The target is the C-terminal domain of glutathione S-transferase 2 from wheat, Triticum aestivum.

Target sequence: GIEELAMVDVWTEVEAQQYYPAISPVVFECIIIPFIIPGGGAAPNQTVVDESLERLRGVLGIYEARLEKSRYLAGDSISFADLNHIPFTFYFMTTPYAKVFDEYPKVKAWWEMLMARPAVQRVCKHMPTEF

The binder is a 125-residue nanobody that starts as: QVQLQESGGGLVQAGGSLRLSCAASGRTISDFVMGWFRQAPGKEREFVATITVPVGLKYYTDSVKGRFTISRDNAKNTVYLQMNSLKPDDTAVYYCAAIDYSKGTRLREEDADYWGQGTQVTVSS

Computed backbone of the complex, before any changes:
């Protein structure tokens, strides 16, 4: 209904404004720069990584509280508001910092639930893992 | 204390194949970003390939893409480099290297904590 569509809009915006800015600098420093950018071979900028992880913990805490009350971010059914998290979260999980999710059991369970779905697995199979 | 031991090197004709193995002892390879470097006579040691943890992203130097495949077998505590379509320019001593993934996701020569002793690969024309 209209209430569900409004919640999808809200949580899609939370991903864009809060989640993505918190998680993407870790992925850029740890995955994109070292593997994709020629001559970008410096070690990750640890100050950037540490600041971004602190911000991410704050965002994951908000997600934890939401997921205590709701099966998916926008309600009882999976929606675009969940699925738009997949690209950067997929790569974040390949970094040594993946264990941050262990601090947020509902968020970790939510991610595992998304990754268990065959449609999600099919999308992830096409994400580049060789560079 | 971690020890790396390469094997599988040898003499092969151009166009042939070899599989290098790097057996680790002391700790599980699931703790490490691992990879291969090579050093041709009179040249500096150069990066060849790396495989990360936990998911296993792979990265190759341009000259080996499509011909070499890095892989790992956690049960055997071993990393492999499958080398196909070998060329005389691939002649080198090949070294296995590792860095604890807690130190980073990228294996650079200057950052590697552990090295094998090397195995010679010679590709004849």
């Amino acid at each position: 209904g209209i209430e569900e569509l409004a919640m999808v809009d809200v949580w899609t915006e939370v991903e864009a404004q809060q989640y993505y800015p918190a998680i993407s600098p870790v992925v850029f420093e740890c995955i994109i720069i070292p593997f994709i950018i020629p001559g970008g071979g410096a070690a990750p900028n640890q100050t950037v990584v540490d600041e971004s992880l602190e911000r991410l913990r704050g965002v994951l805490g908000i997600y934890e509280a939401r997921l205590e009350k709701s099966r998916y971010l926008a309600g009882d059914s999976i929606s675009f508001a969940d699925l738009n998290h997949i690209p950067f979260t997929f790569y974040f999980m390949t970094t040594p910092y993946a264990k941050v999710f262990d601090e947020y059991p509902k968020v970790k369970a939510w991610w595992e639930m998304l990754m268990a779905r065959p449609a999600v697995q099919r999308v992830c199979k096409h994400m580049p893992t060789e560079f | 204390q971690v020890q790396l031991q390469e094997s599988g090197g040898g003499l092969v004709q151009a166009g042939g194949s070899l599989r290098l193995s790097c057996a680790a002892s002391g700790r599980t390879i699931s703790d490490f970003v691992m990879g291969w470097f090579r050093q041709a006579p009179g040249k500096e040691r150069e990066f060849v390939a790396t495989i990360t943890v936990p998911v296993g992203l792979k990265y190759y130097t341009d000259s080996v893409k499509g011909r070499f495949t890095i892989s790992r077998d956690n049960a055997k505590n071993t990393v492999y480099l499958q080398m196909n379509s070998l060329k005389p320019d691939d002649t080198a001593v090949y070294y296995c290297a590792a860095i604890d993934y807690s130190k980073g996701t990228r294996l650079r020569e200057e950052d590697a904590d552990y090295w094998g002793q090397g195995t010679q690969v010679t590709v004849s024309s």

The site on the target combines helix residues Cys30, Ile31 and Thr94 with loops that carry Pro34, Phe35, Gly41 to Ala43, Thr95, Pro96 and Thr129 to Phe131. The nanobody meets it mainly through its CDR2 and CDR3 loops. All structures and changes in binding here are computed, not measured. Each mutant is built on and compared with the current lead, initially the starting design, and all mutations are in the binder.

## Mutant 1: P54L, G56L

Would P54L with G56L help or hurt the interaction with the target?

Prediction: Hurt, and badly.

In the lead's CDR2, Pro54 rests against target Thr94 and Gly56 just grazes target Thr129. The mutant cannot be placed reliably on the target. Replacing a rigid proline and a flexible glycine may reshape the loop, but their effects cannot be separated.

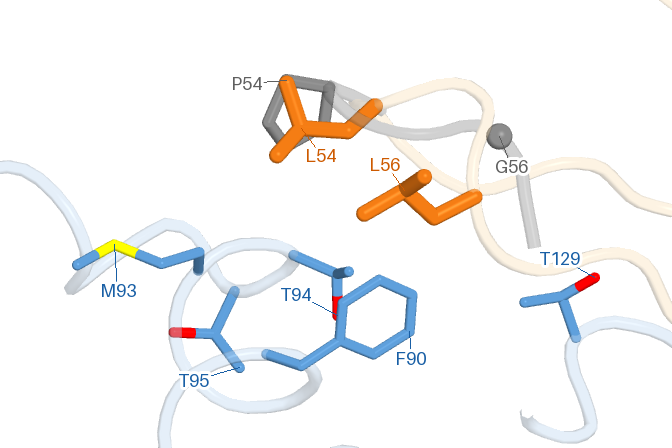
P54L and G56L near target Thr94 and Thr129, with old side chains gray, new ones orange and target residues blue. Throughout, dashed lines are the polar contacts of just the one model drawn; a bond that most other predictions lack is treated as absent in the text.

## Mutant 2: K58D

Does K58D improve binding to the target?

Prediction: No, it is a large regression.

CDR2's Lys58 forms a salt bridge with target Glu130 and backbone hydrogen bonds with target Thr129 and Phe131. With aspartate, no convincing complex emerges, probably because attraction to Glu130 turns into repulsion.

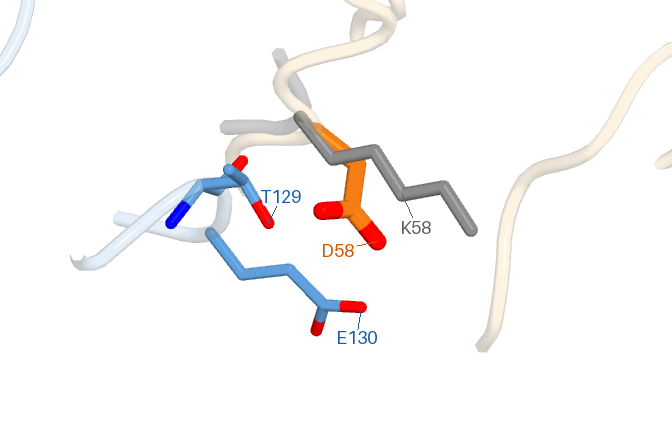
K58D laid onto the lead's pose, beside target Thr129 and Glu130.

## Mutant 3: T50F, K58N

Claim: T50F with K58N binds better than the current lead. Agree or disagree?

Prediction: Disagree; it should bind far worse.

Thr50 in CDR2 only brushes target Phe35, and the mutant has no dependable bound model. Neutral asparagine cannot keep the salt bridge to target Glu130, and a ring at position 50 may crowd its neighbours. Either could be responsible.

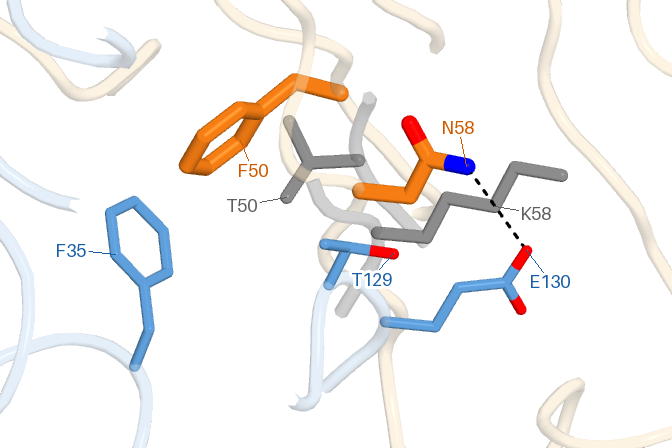
T50F and K58N with target Phe35, Thr129 and Glu130.

## Mutant 4: L57T

Is L57T tolerated without loss of affinity?

Prediction: No, expected affinity falls sharply.

CDR2's Leu57 nestles among target Ile31, Thr94, Thr129 and Phe131. With threonine, the binder's placement becomes uncertain. A shorter, more polar side chain probably fills this largely nonpolar patch poorly.

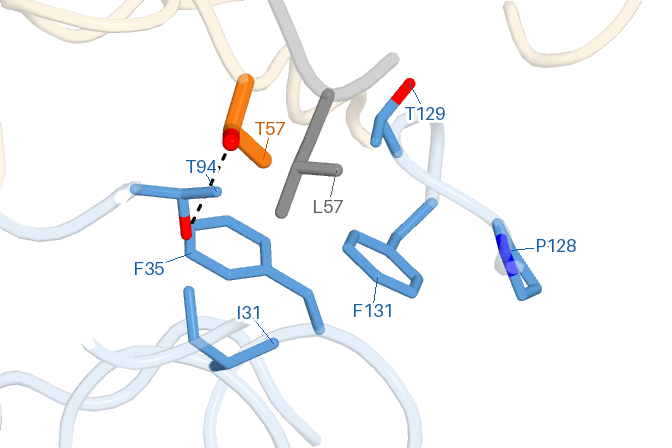
L57T among target Ile31, Thr94, Thr129 and Phe131.

## Mutant 5: Y59F, Y101F, R106Q

Would Y59F, Y101F and R106Q together help or hurt?

Prediction: Help. This mutant becomes the current lead.

In CDR2, Phe59 keeps tyrosine's contacts with target Phe35 and Phe131. In CDR3, Phe101 reaches target Thr94 and Thr95 as well as the original partner, Pro96. Binder Gln106 retains arginine's contact with target Pro34 and its hydrogen bond to the Gly41 backbone, while trading packing against Gly41 for Phe35. Elsewhere, binder Leu57 and Thr105 lose touch with target Phe131 and Pro96, respectively.

Shedding hydroxyls and a charge may suit these fairly nonpolar surfaces, but no single mutation can take the credit.

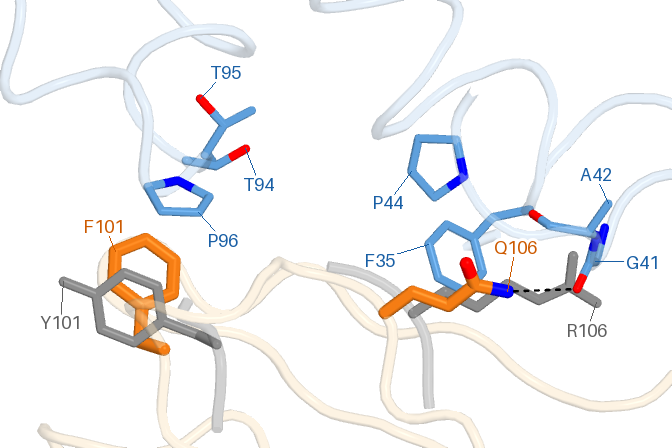
R106Q and Y101F with target Phe35, Gly41 and Thr94 to Pro96.

## Mutant 6: L57V

Does L57V represent an improvement in binding?

Prediction: No, a severe regression.

Binder Leu57 now lies against target Ile31, Tyr91, Thr94 and Thr129. Valine is also hydrophobic, yet yields no reliable complex. Like threonine, it is short and branches close to the backbone, suggesting that reach and shape matter here.

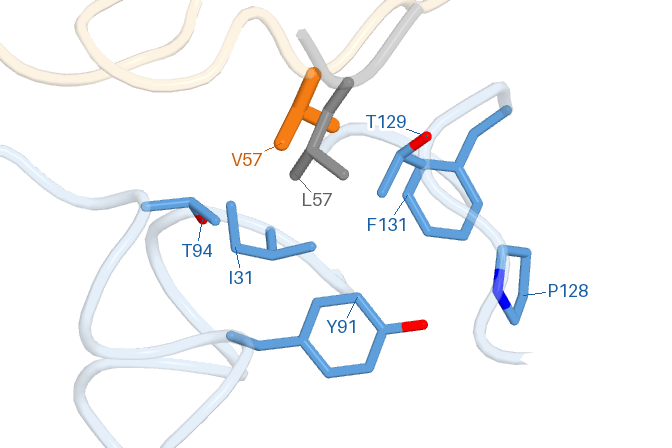
L57V among target Ile31, Tyr91, Thr94 and Thr129.

## Mutant 7: L57F, K58Q, T105Y

Claim: combining L57F, K58Q and T105Y beats the current lead. Agree or disagree?

Prediction: Disagree; computed binding is much worse.

CDR3's Thr105 hydrogen-bonds to the backbone of target Cys30 and touches target Ile31 and Thr95. The mutant finds no clear binding position. Rings at 57 and 105 may be too bulky, and Gln58 lacks the charge to pair with target Glu130, so the cause remains open.

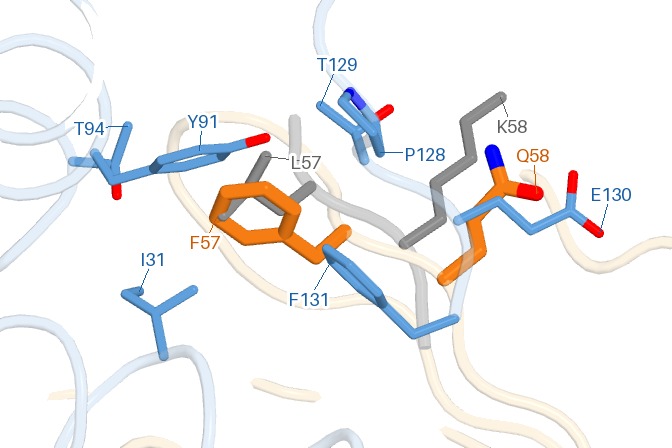
L57F and K58Q with target Ile31, Tyr91, Thr94 and Glu130.

## Mutant 8: F59Y, I99Q

Are F59Y and I99Q tolerated without loss of affinity?

Prediction: No, much of the predicted affinity is lost.

Binder Phe59 sits against target Phe35 and Phe131, while CDR3's Ile99 has no lasting target contact. No trustworthy complex is modelled for the mutant. Since the starting design accommodates Tyr59, suspicion falls on I99Q, which might unsettle CDR3 from within, though it is not tested alone.

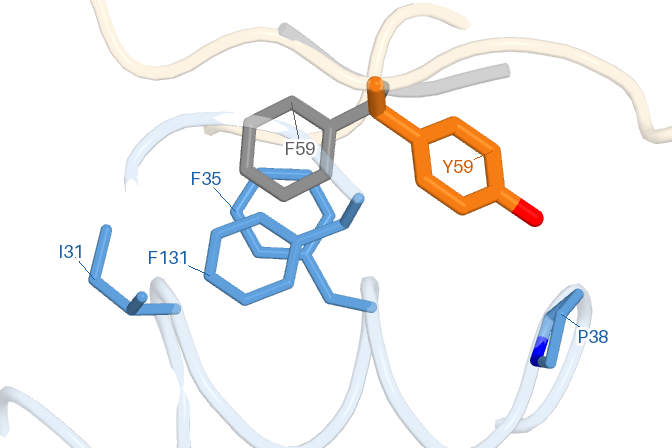
F59Y beside target Phe35 and Phe131.

## Mutant 9: L57M, G104H

Would L57M with G104H help or hurt the interaction?

Prediction: Hurt.

Binder Met57 keeps leucine's contacts with target Tyr91, Thr94 and Thr129, but exchanges Ile31 for Phe131. CDR3's position 104 skims target Pro96 before and after, and binder Thr105 gains contact with that proline. These shifts do not clearly explain the decline.

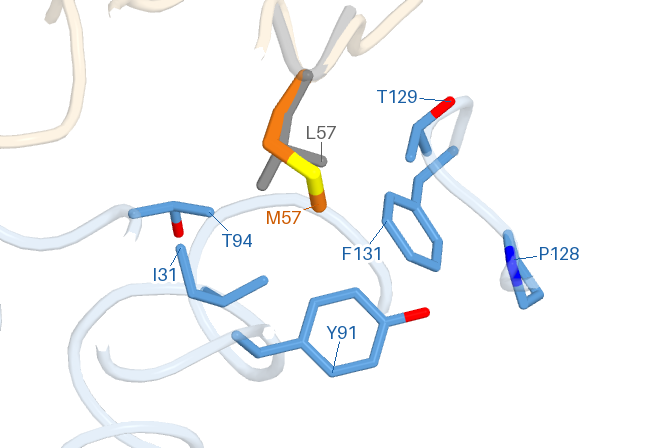
L57M among target Ile31, Tyr91, Thr94 and Phe131.

## Mutant 10: F59H, R108S

Does F59H with R108S improve binding?

Prediction: Yes, an improvement. Both mutations pass into the current lead.

Binder His59 lies against target Phe35 and Phe131, as phenylalanine does. In CDR3, Arg108 touches target Ala43, whereas Ser108 has no stable partner. Binder Leu57 and Thr105 both gain contact with target Phe35, although Leu57 leaves target Ile31 and binder Phe101 leaves target Thr94. The smaller ring at 59 may let its neighbours close around Phe35, but this pair alone cannot show which mutation helps.

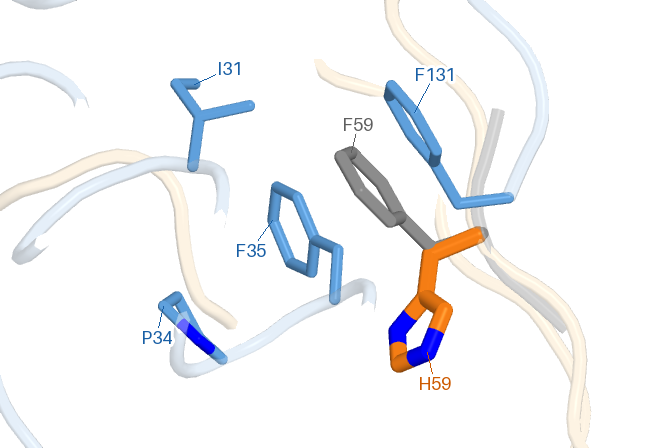
F59H with target Ile31, Pro34, Phe35 and Phe131.

## Mutant 11: S108R

Claim: S108R makes a better binder than the current lead. Agree or disagree?

Prediction: Agree, it should bind better, and it takes over as the lead.

Where serine offers no consistent contact, the restored Arg108 hydrogen-bonds to the backbone of target Gly41 and lies along Ala42 and Ala43. Its length and hydrogen-bond donors appear to suit this target loop. The design now differs from mutant 5 only by F59H, which identifies histidine as a predicted gain in its own right.

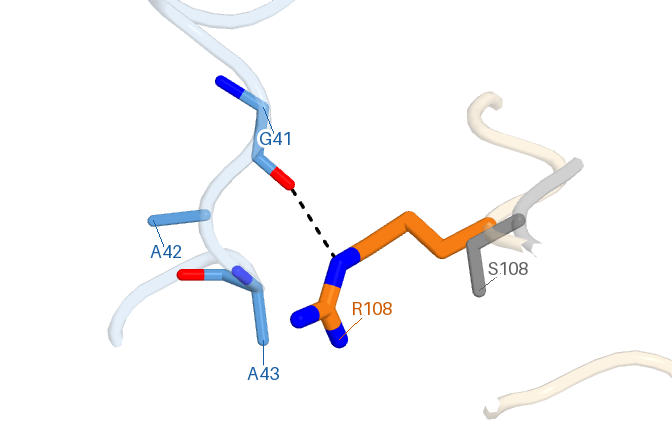
S108R beside target Gly41, Ala42 and Ala43.

## Mutant 12: F101V

Is F101V tolerated without loss of affinity?

Prediction: No, modelled affinity drops steeply.

Binder Phe101 covers target Thr95 and Pro96, and valine leaves the complex poorly defined. Aromatic rings often stack well against proline, and a small branched side chain probably cannot replace that broad face.

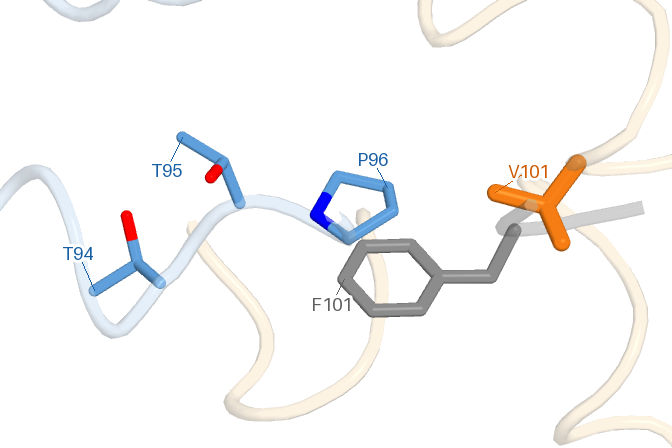
F101V with target Thr94, Thr95 and Pro96.

## Mutant 13: K58S, G104W

Would K58S with G104W help or hurt?

Prediction: Hurt, by a wide margin.

Binder Ser58 preserves the backbone hydrogen bonds to target Thr129 and Phe131 but loses the packing and salt bridge with Glu130. Binder Trp104 finds new contacts at target Ala43 and Pro44, while binder Leu57 and Thr105 part from target Thr94 and Phe35, respectively. Backbone pairing may be insufficient without lysine's charge, although tryptophan could also disturb the fit.

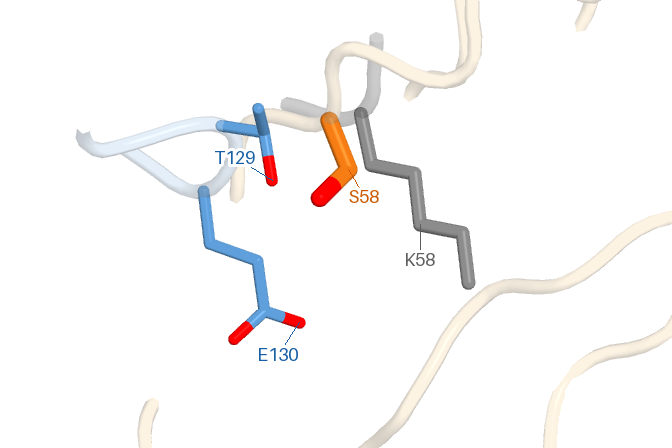
K58S beside target Thr129 and Glu130.

## Mutant 14: F101T

Does F101T represent an improvement in binding?

Prediction: No, a major regression.

Binder Thr101 still touches target Pro96 but no longer Thr95. Nearby, binder Thr105 loses its hydrogen bond to target Cys30 and its packing against Phe35 and Thr95, leaning on Cys30 and Pro96 instead. The ring at 101 therefore seems to help position its part of CDR3.

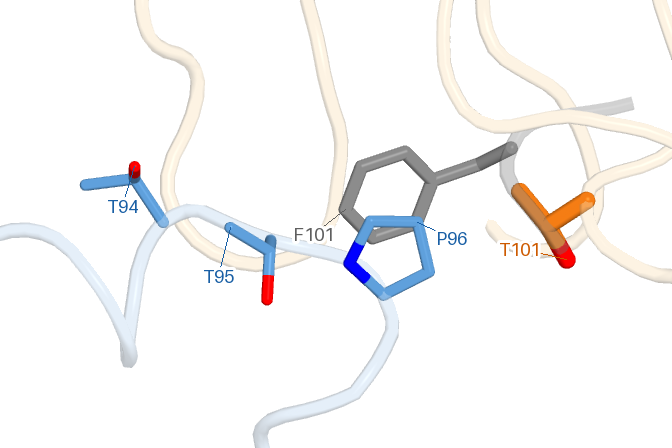
F101T with target Thr94, Thr95 and Pro96.

## Mutant 15: V55D, F101L

Claim: V55D with F101L binds better than the current lead. Agree or disagree?

Prediction: Disagree; expected binding is far weaker.

CDR2's Val55 rests on target Thr94, next to the stretch covered by binder Phe101. The mutant gives no credible bound arrangement. Aspartate may bury an unpaired charge, and leucine lacks a flat ring, but their shares of the loss are unknown.

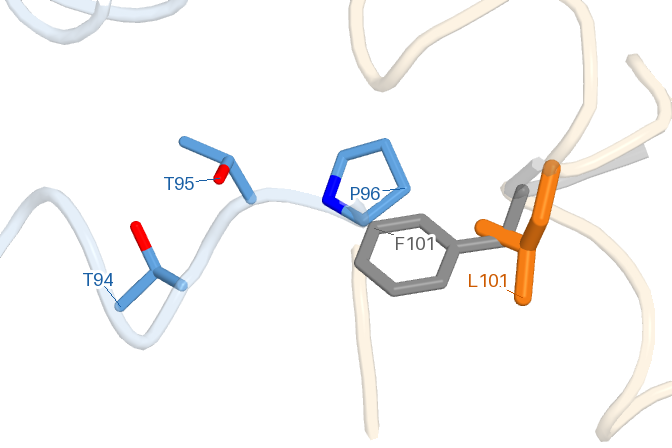
F101L laid onto the lead's pose, beside target Thr94, Thr95 and Pro96.

## Mutant 16: G56R

Is G56R tolerated without loss of affinity?

Prediction: No, the computed loss is large.

Glycine and arginine alike make only glancing contact with target Thr129, so the contacts do not explain the result. CDR2 may need glycine's small size or backbone freedom here.

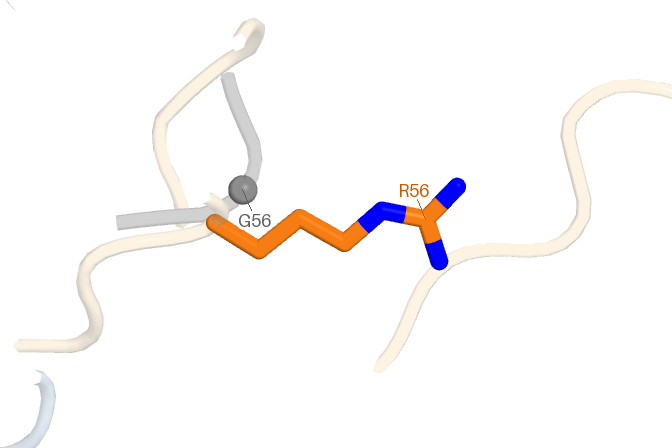
G56R, with no target residue near enough to be drawn.

## Mutant 17: K58Y, S102M

Would K58Y with S102M help or hurt the interaction?

Prediction: Hurt, severely.

In the lead, Lys58 pairs with target Glu130, while CDR3's Ser102 scarcely reaches target Pro96. The mutant's position on the target is unresolved. Losing the salt bridge would fit the other Lys58 replacements, though Met102 may contribute.

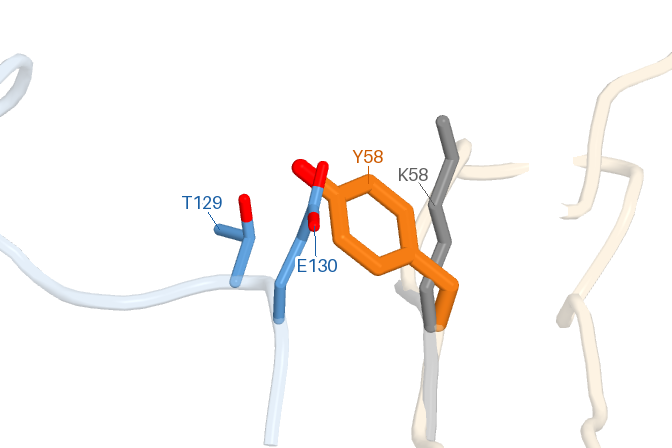
K58Y laid onto the lead's pose, beside target Thr129 and Glu130.

## The resulting design

Mutant 11 is the best design overall, with predicted binding far better than at the start. It carries Y59H, Y101F and R106Q.

Final sequence: QVQLQESGGGLVQAGGSLRLSCAASGRTISDFVMGWFRQAPGKEREFVATITVPVGLKHYTDSVKGRFTISRDNAKNTVYLQMNSLKPDDTAVYYCAAIDFSKGTQLREEDADYWGQGTQVTVSS

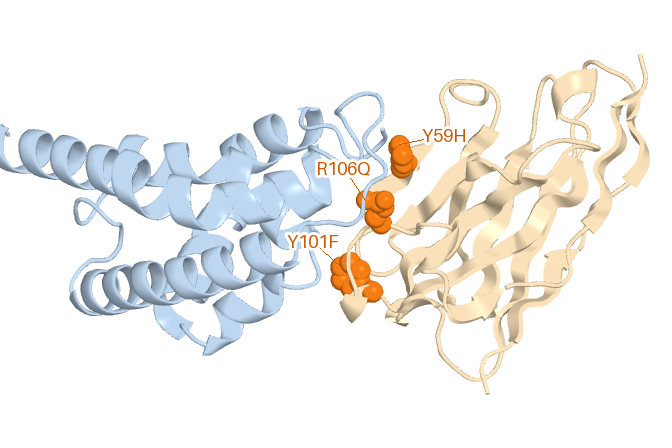
The final complex, with the target pale blue, the binder pale orange and side chains that differ from the start as orange spheres.

## What this target wants

In CDR2, the predictions favor leucine at 57 against target Phe35, Thr94 and Phe131, lysine at 58 to pair with target Glu130, and histidine's compact ring at 59 beside the target phenylalanines. Binder Val55 adds packing against target Thr94, while the backbones of binder Lys58 and framework Tyr60 hydrogen-bond to the end of the target chain.

In CDR3, they favor an aromatic ring at 101 over target Thr95 and Pro96, and a long arginine at 108 reaching target Gly41 to Ala43. Binder Thr105 bonds to the backbone of target Cys30, and binder Gln106 lies against target Pro34 and Phe35, though neither position is tested alone.

The predictions argue against short, branched side chains at 57 or 101, removing or reversing the charge at 58, and bulky replacements for Gly56, even though that glycine hardly meets the target.